# Nanobody design against a Bacteroides faecis BRCT domain-containing protein

The target is a BRCT domain-containing protein from Bacteroides faecis, possibly just one domain of it.

Target sequence: MLEGKCKGWSICMSGFRDSNLEEVITSEGGKIVSGVSKKTTHLVVKDKSANSSKISKAKLLGIPILSIEEFYGILNN

Starting nanobody: EVQLVESGGGLVQAGESLRLSCAASGSISGIIKMGWYRQPPGKQREGVAAIAVTGTTRYAESVKGRFAISKANAKNTVYLQMNSLRPEDTAVYYCKVAKIGDSYWGQGTQVTVSS

The two are predicted to dock like this:
Amino acid sequence: MLEGKCKGWSICMSGFRDSNLEEVITSEGGKIVSGVSKKTTHLVVKDKSANSSKISKAKLLGIPILSIEEFYGILNN
Amino acid sequence: EVQLVESGGGLVQAGESLRLSCAASGSISGIIKMGWYRQPPGKQREGVAAIAVTGTTRYAESVKGRFAISKANAKNTVYLQMNSLRPEDTAVYYCKVAKIGDSYWGQGTQVTVSS
């Protein structure tokens, strides 16, 4: 079964927006979401040490928090 | 900064093939997509084909089945194989490289397809 690498992923971004990355995510079957919820599968952040409500909510809900470099590594694997 | 070197353009007759190359150098870590755009005479630049860091390829409907994009990761080079060329494929072809936050364009290579 050949599906996009991001199939089933719902990605929220914090501290940045990037149309190039969004295009790759959506072309790979993923979704871009504007907030963190139980449906969110990954929170990608510019700065993991930032004091943001998205990071706090991701920690509360157990949502993986990835730096931009870490997320790139997942795509490139 | 990423430097792009395009090659392989030229004049061919309809039905023939060309292969374009685009070699990327410089700050090449973090590239998430490479691709080809073209600008036909008197028209706006349009997307032709792209290959993502994941290996996934996408094509404009007008070239699907005739053009193939591929990459040689060891050389940071992307190729566009253009088969069954038509006069309407005449354009300047540009390589584009996308990183998070930045995009880079090549200088363009002319492809002219005569009938």
């Amino acid at each position: 079964m050949l599906e996009g690498k991001c199939k089933g992923w719902s990605i929220c971004m914090s501290g940045f927006r990037d149309s190039n990355l969004e295009e790759v995510i959506t072309s790979e079957g993923g979704k871009i979401v504007s907030g963190v919820s139980k449906k969110t599968t990954h929170l990608v952040v510019k700065d993991k040490s930032a004091n943001s409500s998205k990071i706090s909510k991701a920690k509360l809900l157990g949502i993986p928090i990835l730096s931009i470099e870490e997320f790139y590594g997942i795509l490139n694997n | 900064e990423v430097q792009l070197v395009e090659s392989g353009g030229g004049l061919v007759q309809a039905g023939e093939s060309l292969r374009l190359s685009c070699a990327a150098s410089g700050s090449i870590s973090g590239i998430i997509k490479m691709g080809w755009y073209r600008q036909p005479p008197g028209k706006q630049r349009e997307g032709v084909a792209a290959i993502a860091v994941t290996g996934t390829t996408r094509y404009a409907e007008s070239v699907k089945g005739r053009f193939a994009i591929s990459k040689a990761n060891a050389k940071n080079t992307v190729y566009l194989q253009m088969n069954s060329l038509r006069p309407e494929d005449t354009a300047v072809y540009y390589c584009k490289v996308a990183k998070i936050g930045d995009s880079y364009w090549g200088q363009g290579t002319q492809v002219t397809v005569s009938s």

The target's site comprises helical residues N20, L21, E23, V24, S27, E28, I68, Y72, L75 and N76, with K5 and D18 in loops. Numbering runs sequentially along each chain, without an antibody scheme. All structures and binding effects here are computed predictions, not measurements. Each design is made from, and compared with, the best so far, called the template.

1. The binder's CDR3 loop takes G to N at position 101, where the backbone hydrogen-bonds to target D18. There is reason to expect weaker binding, so the template stays. Asparagine keeps that bond, and the contacts leave the loss unexplained.

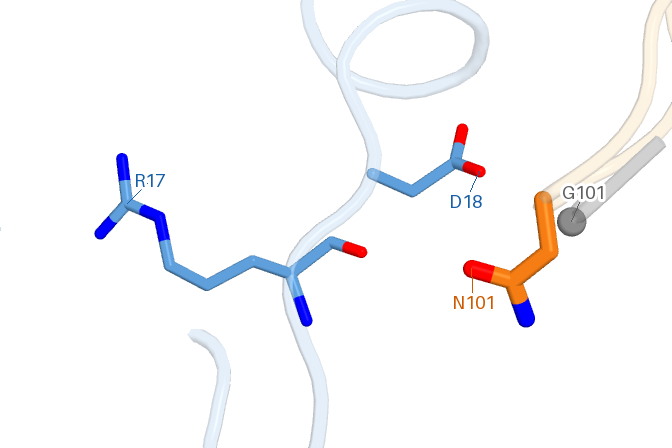
G to N at position 101 near target R17 and D18, with old side chains gray, new ones orange and target residues blue. These views use one predicted model apiece and draw its polar contacts as dashes; the discussion ignores those that don't recur across predictions.

2. In CDR1, I to N at position 32 replaces a side chain lying against target N20, L21, V24 and Y72. What follows for predicted binding is severe impairment. No reliable pose emerges; a polar amide probably suits this largely hydrophobic patch poorly.

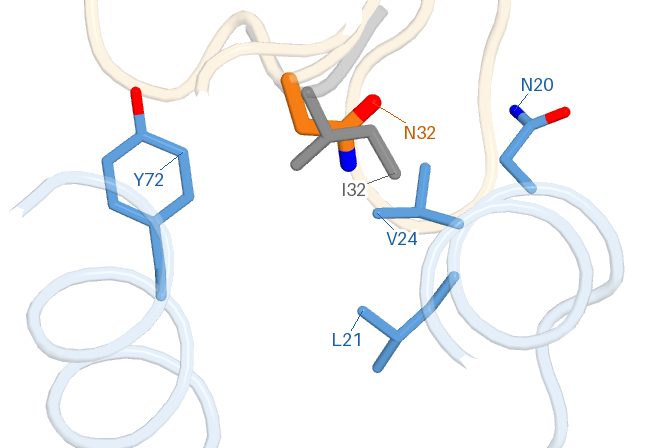
I to N at position 32, overlaid on the template's pose, with target N20, L21, V24 and Y72.

3. I to H at position 100 alters a CDR3 contact with target D18 and L21. The predicted affinity trails the template's by far. The binder cannot be placed confidently, perhaps because a flat, polar ring substitutes poorly for an aliphatic chain beside target L21.

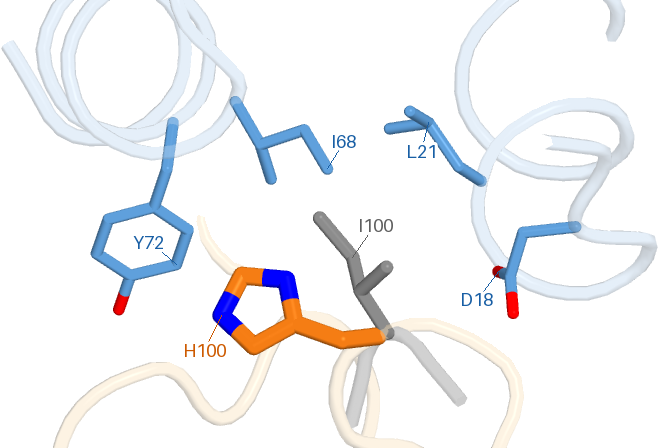
I to H at position 100, overlaid on the template's pose, with target D18, L21, I68 and Y72.

4. This design combines I to A at position 32, T to V at 56, R to S at 58 and G to L at 101. The old residues meet the target's hydrophobic patch, E28, S27 and D18, respectively. By the model's reckoning, the variant is a much weaker binder. Its pose is uncertain, and no single mutation can be blamed.

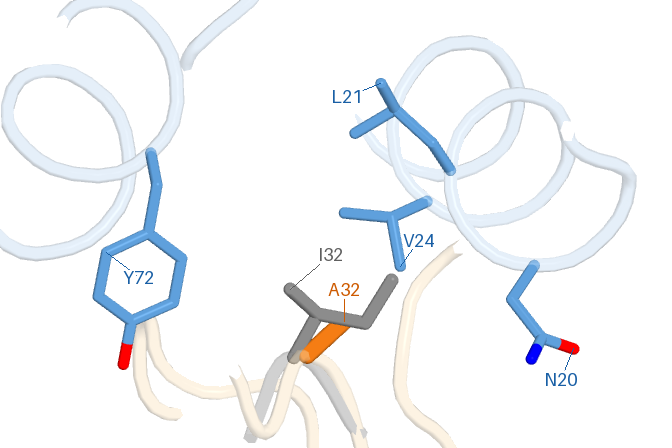
I to A at position 32, overlaid on the template's pose, with target L21, V24 and Y72.

5. I to E at position 32, on the hydrophobic patch, accompanies A to L at 98, against target N20. Predicted affinity is badly compromised. No dependable pose results; burying a charge or crowding target N20 could be responsible.

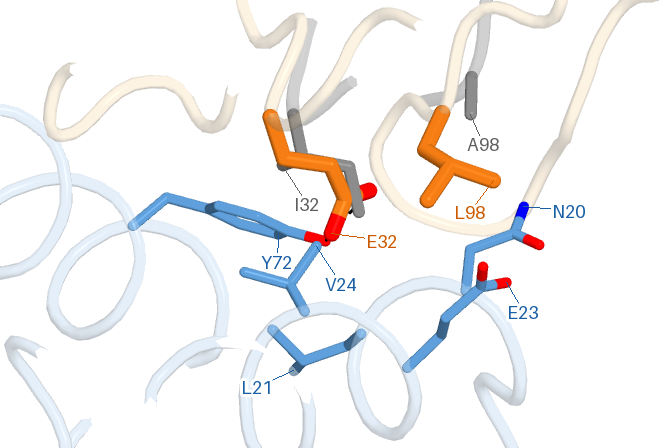
I to E at position 32 and A to L at 98, near target N20, V24 and Y72.

6. A to L at position 52 replaces a CDR2 residue that grazes target V24 and E28, while D to A at 102 replaces one whose backbone bonds to target N20. The modelled hold becomes tighter, making this the template. Binder L52 now rests against target E28, where binder T56 loses its packing but keeps its hydrogen bond. The backbone bond at 102 survives. Leucine may fill spare room, though neither mutation is tested alone.

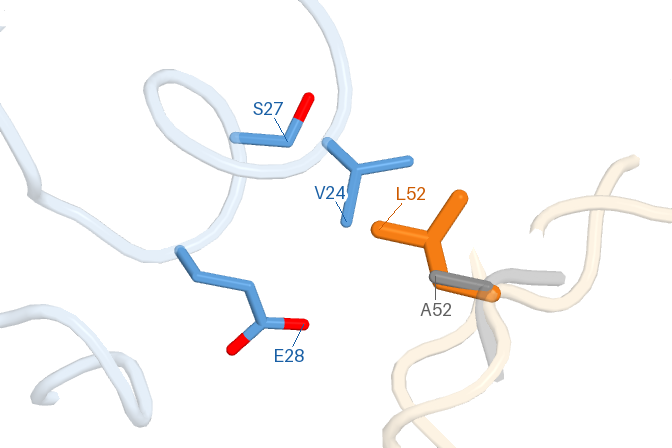
A to L at position 52, near target V24, S27 and E28.

7. L to G at position 52 comes with T to V at 54. Both old residues touch target E28; the threonine also hydrogen-bonds to it and meets target K5 and L75. Much weaker binding is expected. Glycine makes no lasting contact, valine lacks the bonding hydroxyl, and binder V53 leaves target Y72 and L75. Despite contacts gained elsewhere, CDR2 appears to lose its footing.

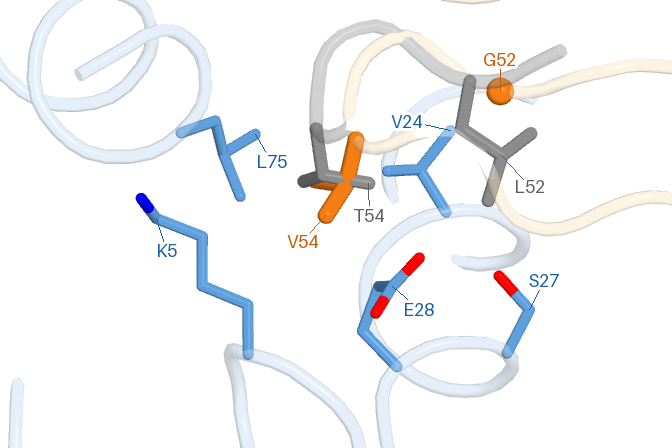
L to G at position 52 and T to V at 54, near target K5, E28 and L75.

8. The binder is changed by K to T at position 33, a CDR1 residue salt-bridged to target E23. Essentially no net effect is predicted, and the template stays. Threonine only brushes target V24, but binder L52 gains packing there, possibly offsetting the lost bridge.

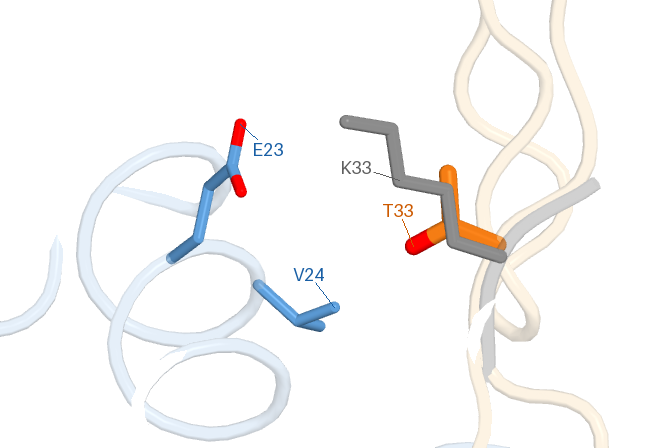
K to T at position 33, near target E23 and V24.

9. I to F at position 32 and L to P at 52 alter contacts with the hydrophobic patch and target E28. Computed affinity falls far below the template's. With no trustworthy pose, an oversized ring and a proline-distorted CDR2 both remain possible causes.

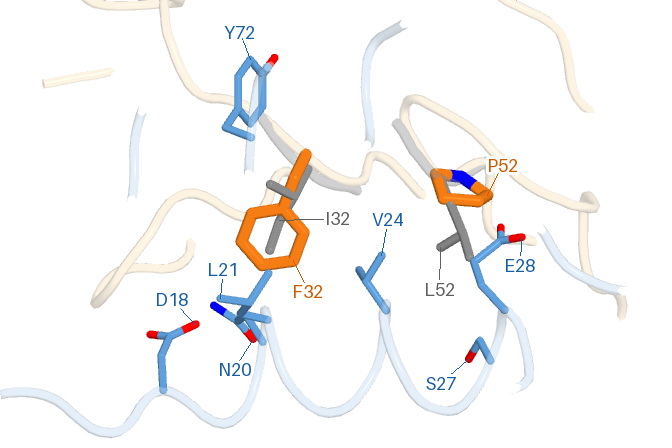
I to F at position 32 and L to P at 52, overlaid on the template's pose, with target V24, E28 and Y72.

10. K to Y at position 33 and T to V at 54 replace the polar partners of target E23 and E28. The model rates this a far weaker binder. Yet tyrosine hydrogen-bonds to target N20 and E23, and valine retains threonine's packing. As in design 7, the missing hydrogen bond to target E28 is a plausible cause.

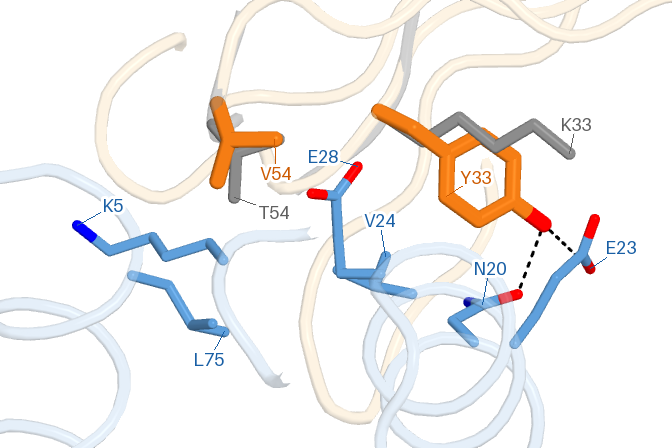
K to Y at position 33 and T to V at 54, near target N20, E23 and E28.

11. The mutations are G to R at position 30, I to F at 31, T to L at 56 and S to G at 103. The first two sit by target Y72; the others hydrogen-bond to target E28 and N20, respectively. Predicted affinity is heavily compromised. Arginine and leucine add packing, but both bonds vanish, as does binder K99's backbone bond to target N20. The polar losses may outweigh the gains.

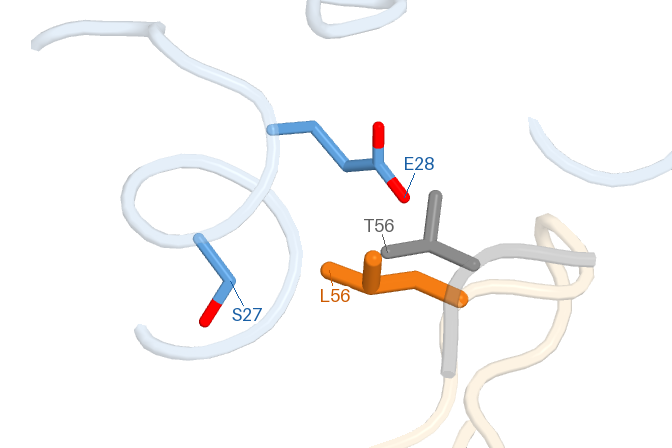
T to L at position 56, near target S27 and E28.

12. I to Y at position 32, on the hydrophobic patch, joins L to N at 52, against target E28. Together they leave the predicted hold much looser. No pose is convincing. As in design 9, an aromatic ring may be too bulky, though the second mutation clouds that reading.

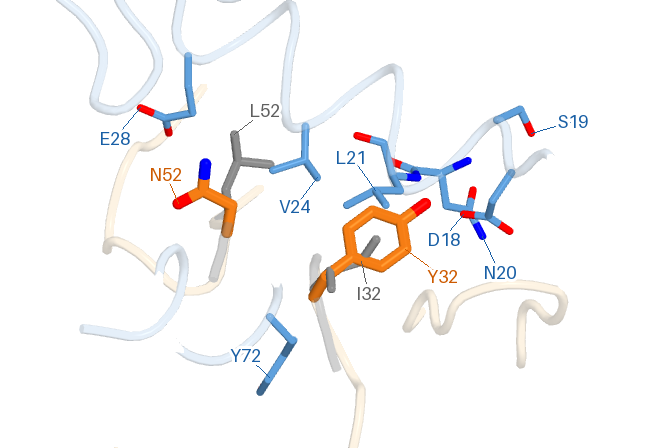
I to Y at position 32 and L to N at 52, overlaid on the template's pose, with target V24, E28 and Y72.

13. This design makes I to N at position 32, K to R at 33, T to I at 56 and G to D at 101, which contact the target's patch, E23, E28 and D18, respectively. There is reason to expect far weaker binding. The binder sits differently, its R33 pairing with target E28 and its I56 reaching target Y72, L75 and N76. These contacts apparently cannot replace the original ones.

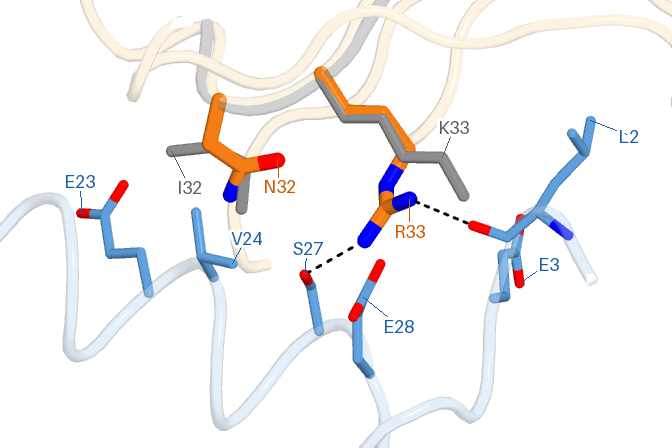
I to N at position 32 and K to R at 33, with the old binder overlaid on the new pose, near target L2, E23, S27 and E28.

14. I to L at position 32 reshapes the side chain touching target N20, L21, V24 and Y72. The predicted result is enhanced binding, and this becomes the template. Leucine keeps all four partners, while binder I100 loses target L21. The contacts alone do not explain the gain.

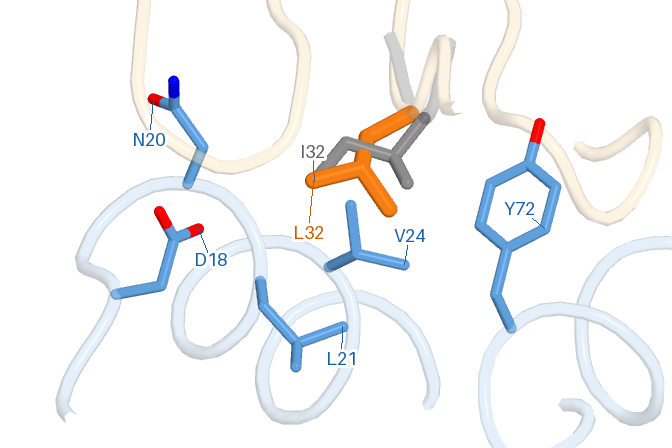
I to L at position 32, near target N20, L21, V24 and Y72.

15. I to L at position 100 changes a residue now resting on target D18. The computed affinity roughly equals that of the template, which is kept. Leucine touches target L21 and I68 instead, apparently an even trade.

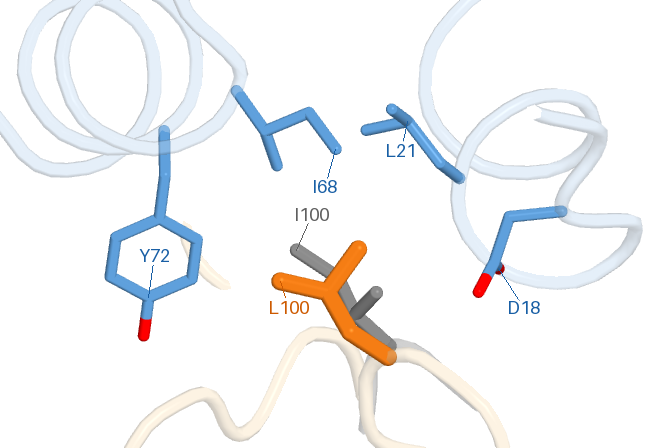
I to L at position 100, near target D18, L21 and I68.

16. I to T at position 28, G to L at 30, L to V at 32 and A to N at 98 arrive together. Beforehand, binder I28 has no lasting contact, G30 grazes target Y72, L32 covers the patch and A98 meets target N20. By the model's reckoning this is a stronger binder, and it becomes the template. Binder L30 leans on target Y72, and N98 stays against target N20. Valine gives up target L21, while binder I100 gains it and target I68. Broader hydrophobic coverage may explain the shared gain.

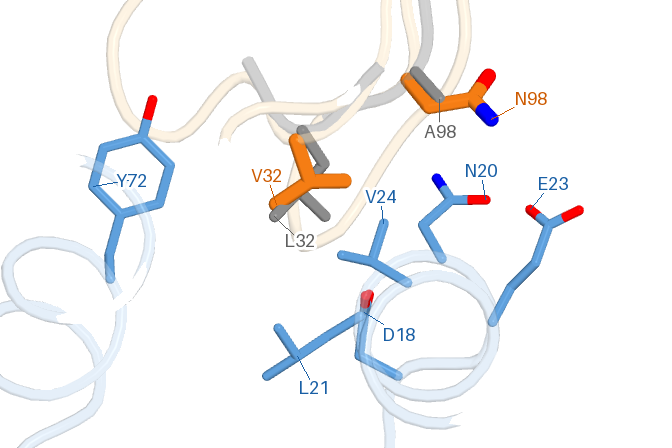
L to V at position 32 and A to N at 98, near target N20, L21, V24 and Y72.

17. N to S at position 98 shortens a side chain touching target N20. Predicted affinity is essentially unaltered, so the template stays. Serine keeps the contact, suggesting that the amide is dispensable.

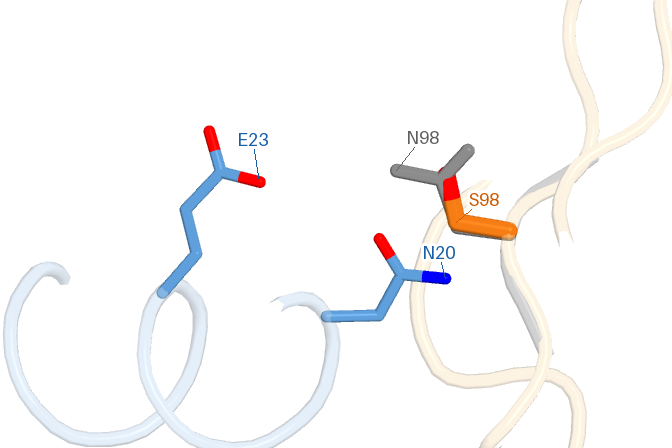
N to S at position 98, near target N20 and E23.

18. T to G at position 54 replaces the partner of target K5, E28 and L75, and A to D at 102 alters a residue backbone-bonded to target N20. The modelled hold is far looser. Glycine loses the hydrogen bond and scarcely reaches the target, while aspartate makes no stable contact. Either loss could matter.

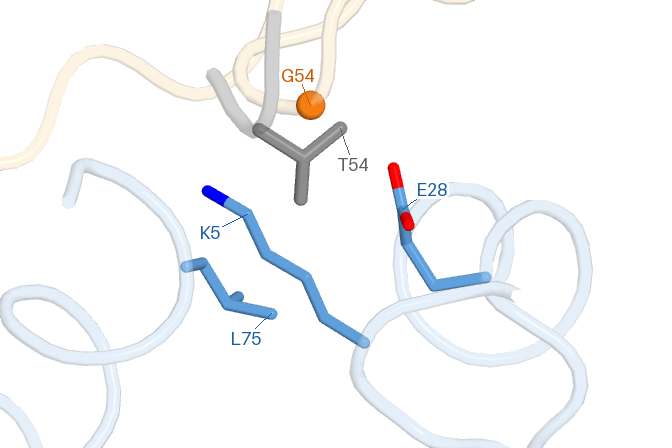
T to G at position 54, near target K5, E28 and L75.

19. L to G at position 30, V to I at 32, L to A at 52 and N to A at 98 restore starting residues at contacts with the target's Y72, patch, E28 and N20, respectively. Binding is expected to be much weaker. Isoleucine regains target L21, but positions 30 and 52 only skim the surface and binder I100 loses target I68. Thinner packing is the likely cost.

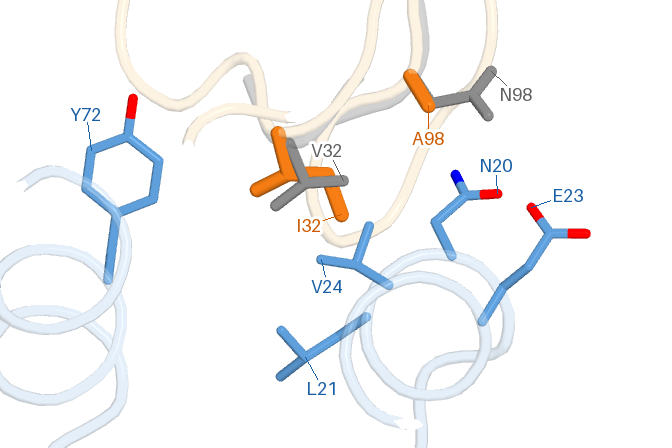
V to I at position 32 and N to A at 98, near target N20, L21, V24 and Y72.

Design 16 is the best overall, predicted to bind far better than the start. It carries the new binder residues T28, L30, V32, L52, N98 and A102.

Final sequence: EVQLVESGGGLVQAGESLRLSCAASGSTSLIVKMGWYRQPPGKQREGVAAILVTGTTRYAESVKGRFAISKANAKNTVYLQMNSLRPEDTAVYYCKVNKIGASYWGQGTQVTVSS

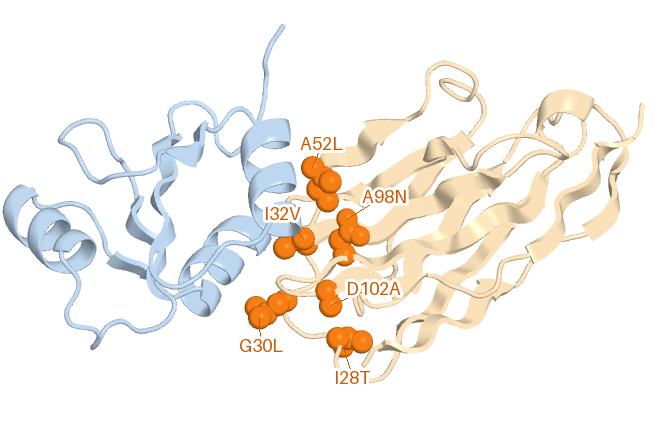
The final complex, with the target pale blue, the binder pale orange and side chains differing from the start as orange spheres.

The predictions favor aliphatic side chains on this target's hydrophobic surface: leucine or valine at binder position 32, and isoleucine or leucine at 100. Leucines at 30 and 52 extend packing onto target Y72 and E28, though both arrive with other mutations, and binder V53 covers target Y72, L75 and N76. Favored designs also keep threonines at 54 and 56 bonded to target E28, and CDR3 hydrogen bonds to target D18 and N20. Position 33 tolerates threonine, and 98 serine. The predictions argue against asparagine at 32 or 101 and histidine at 100 and, from combined mutations only, against tiny, charged or aromatic residues at 32 and losing the hydroxyl at 54.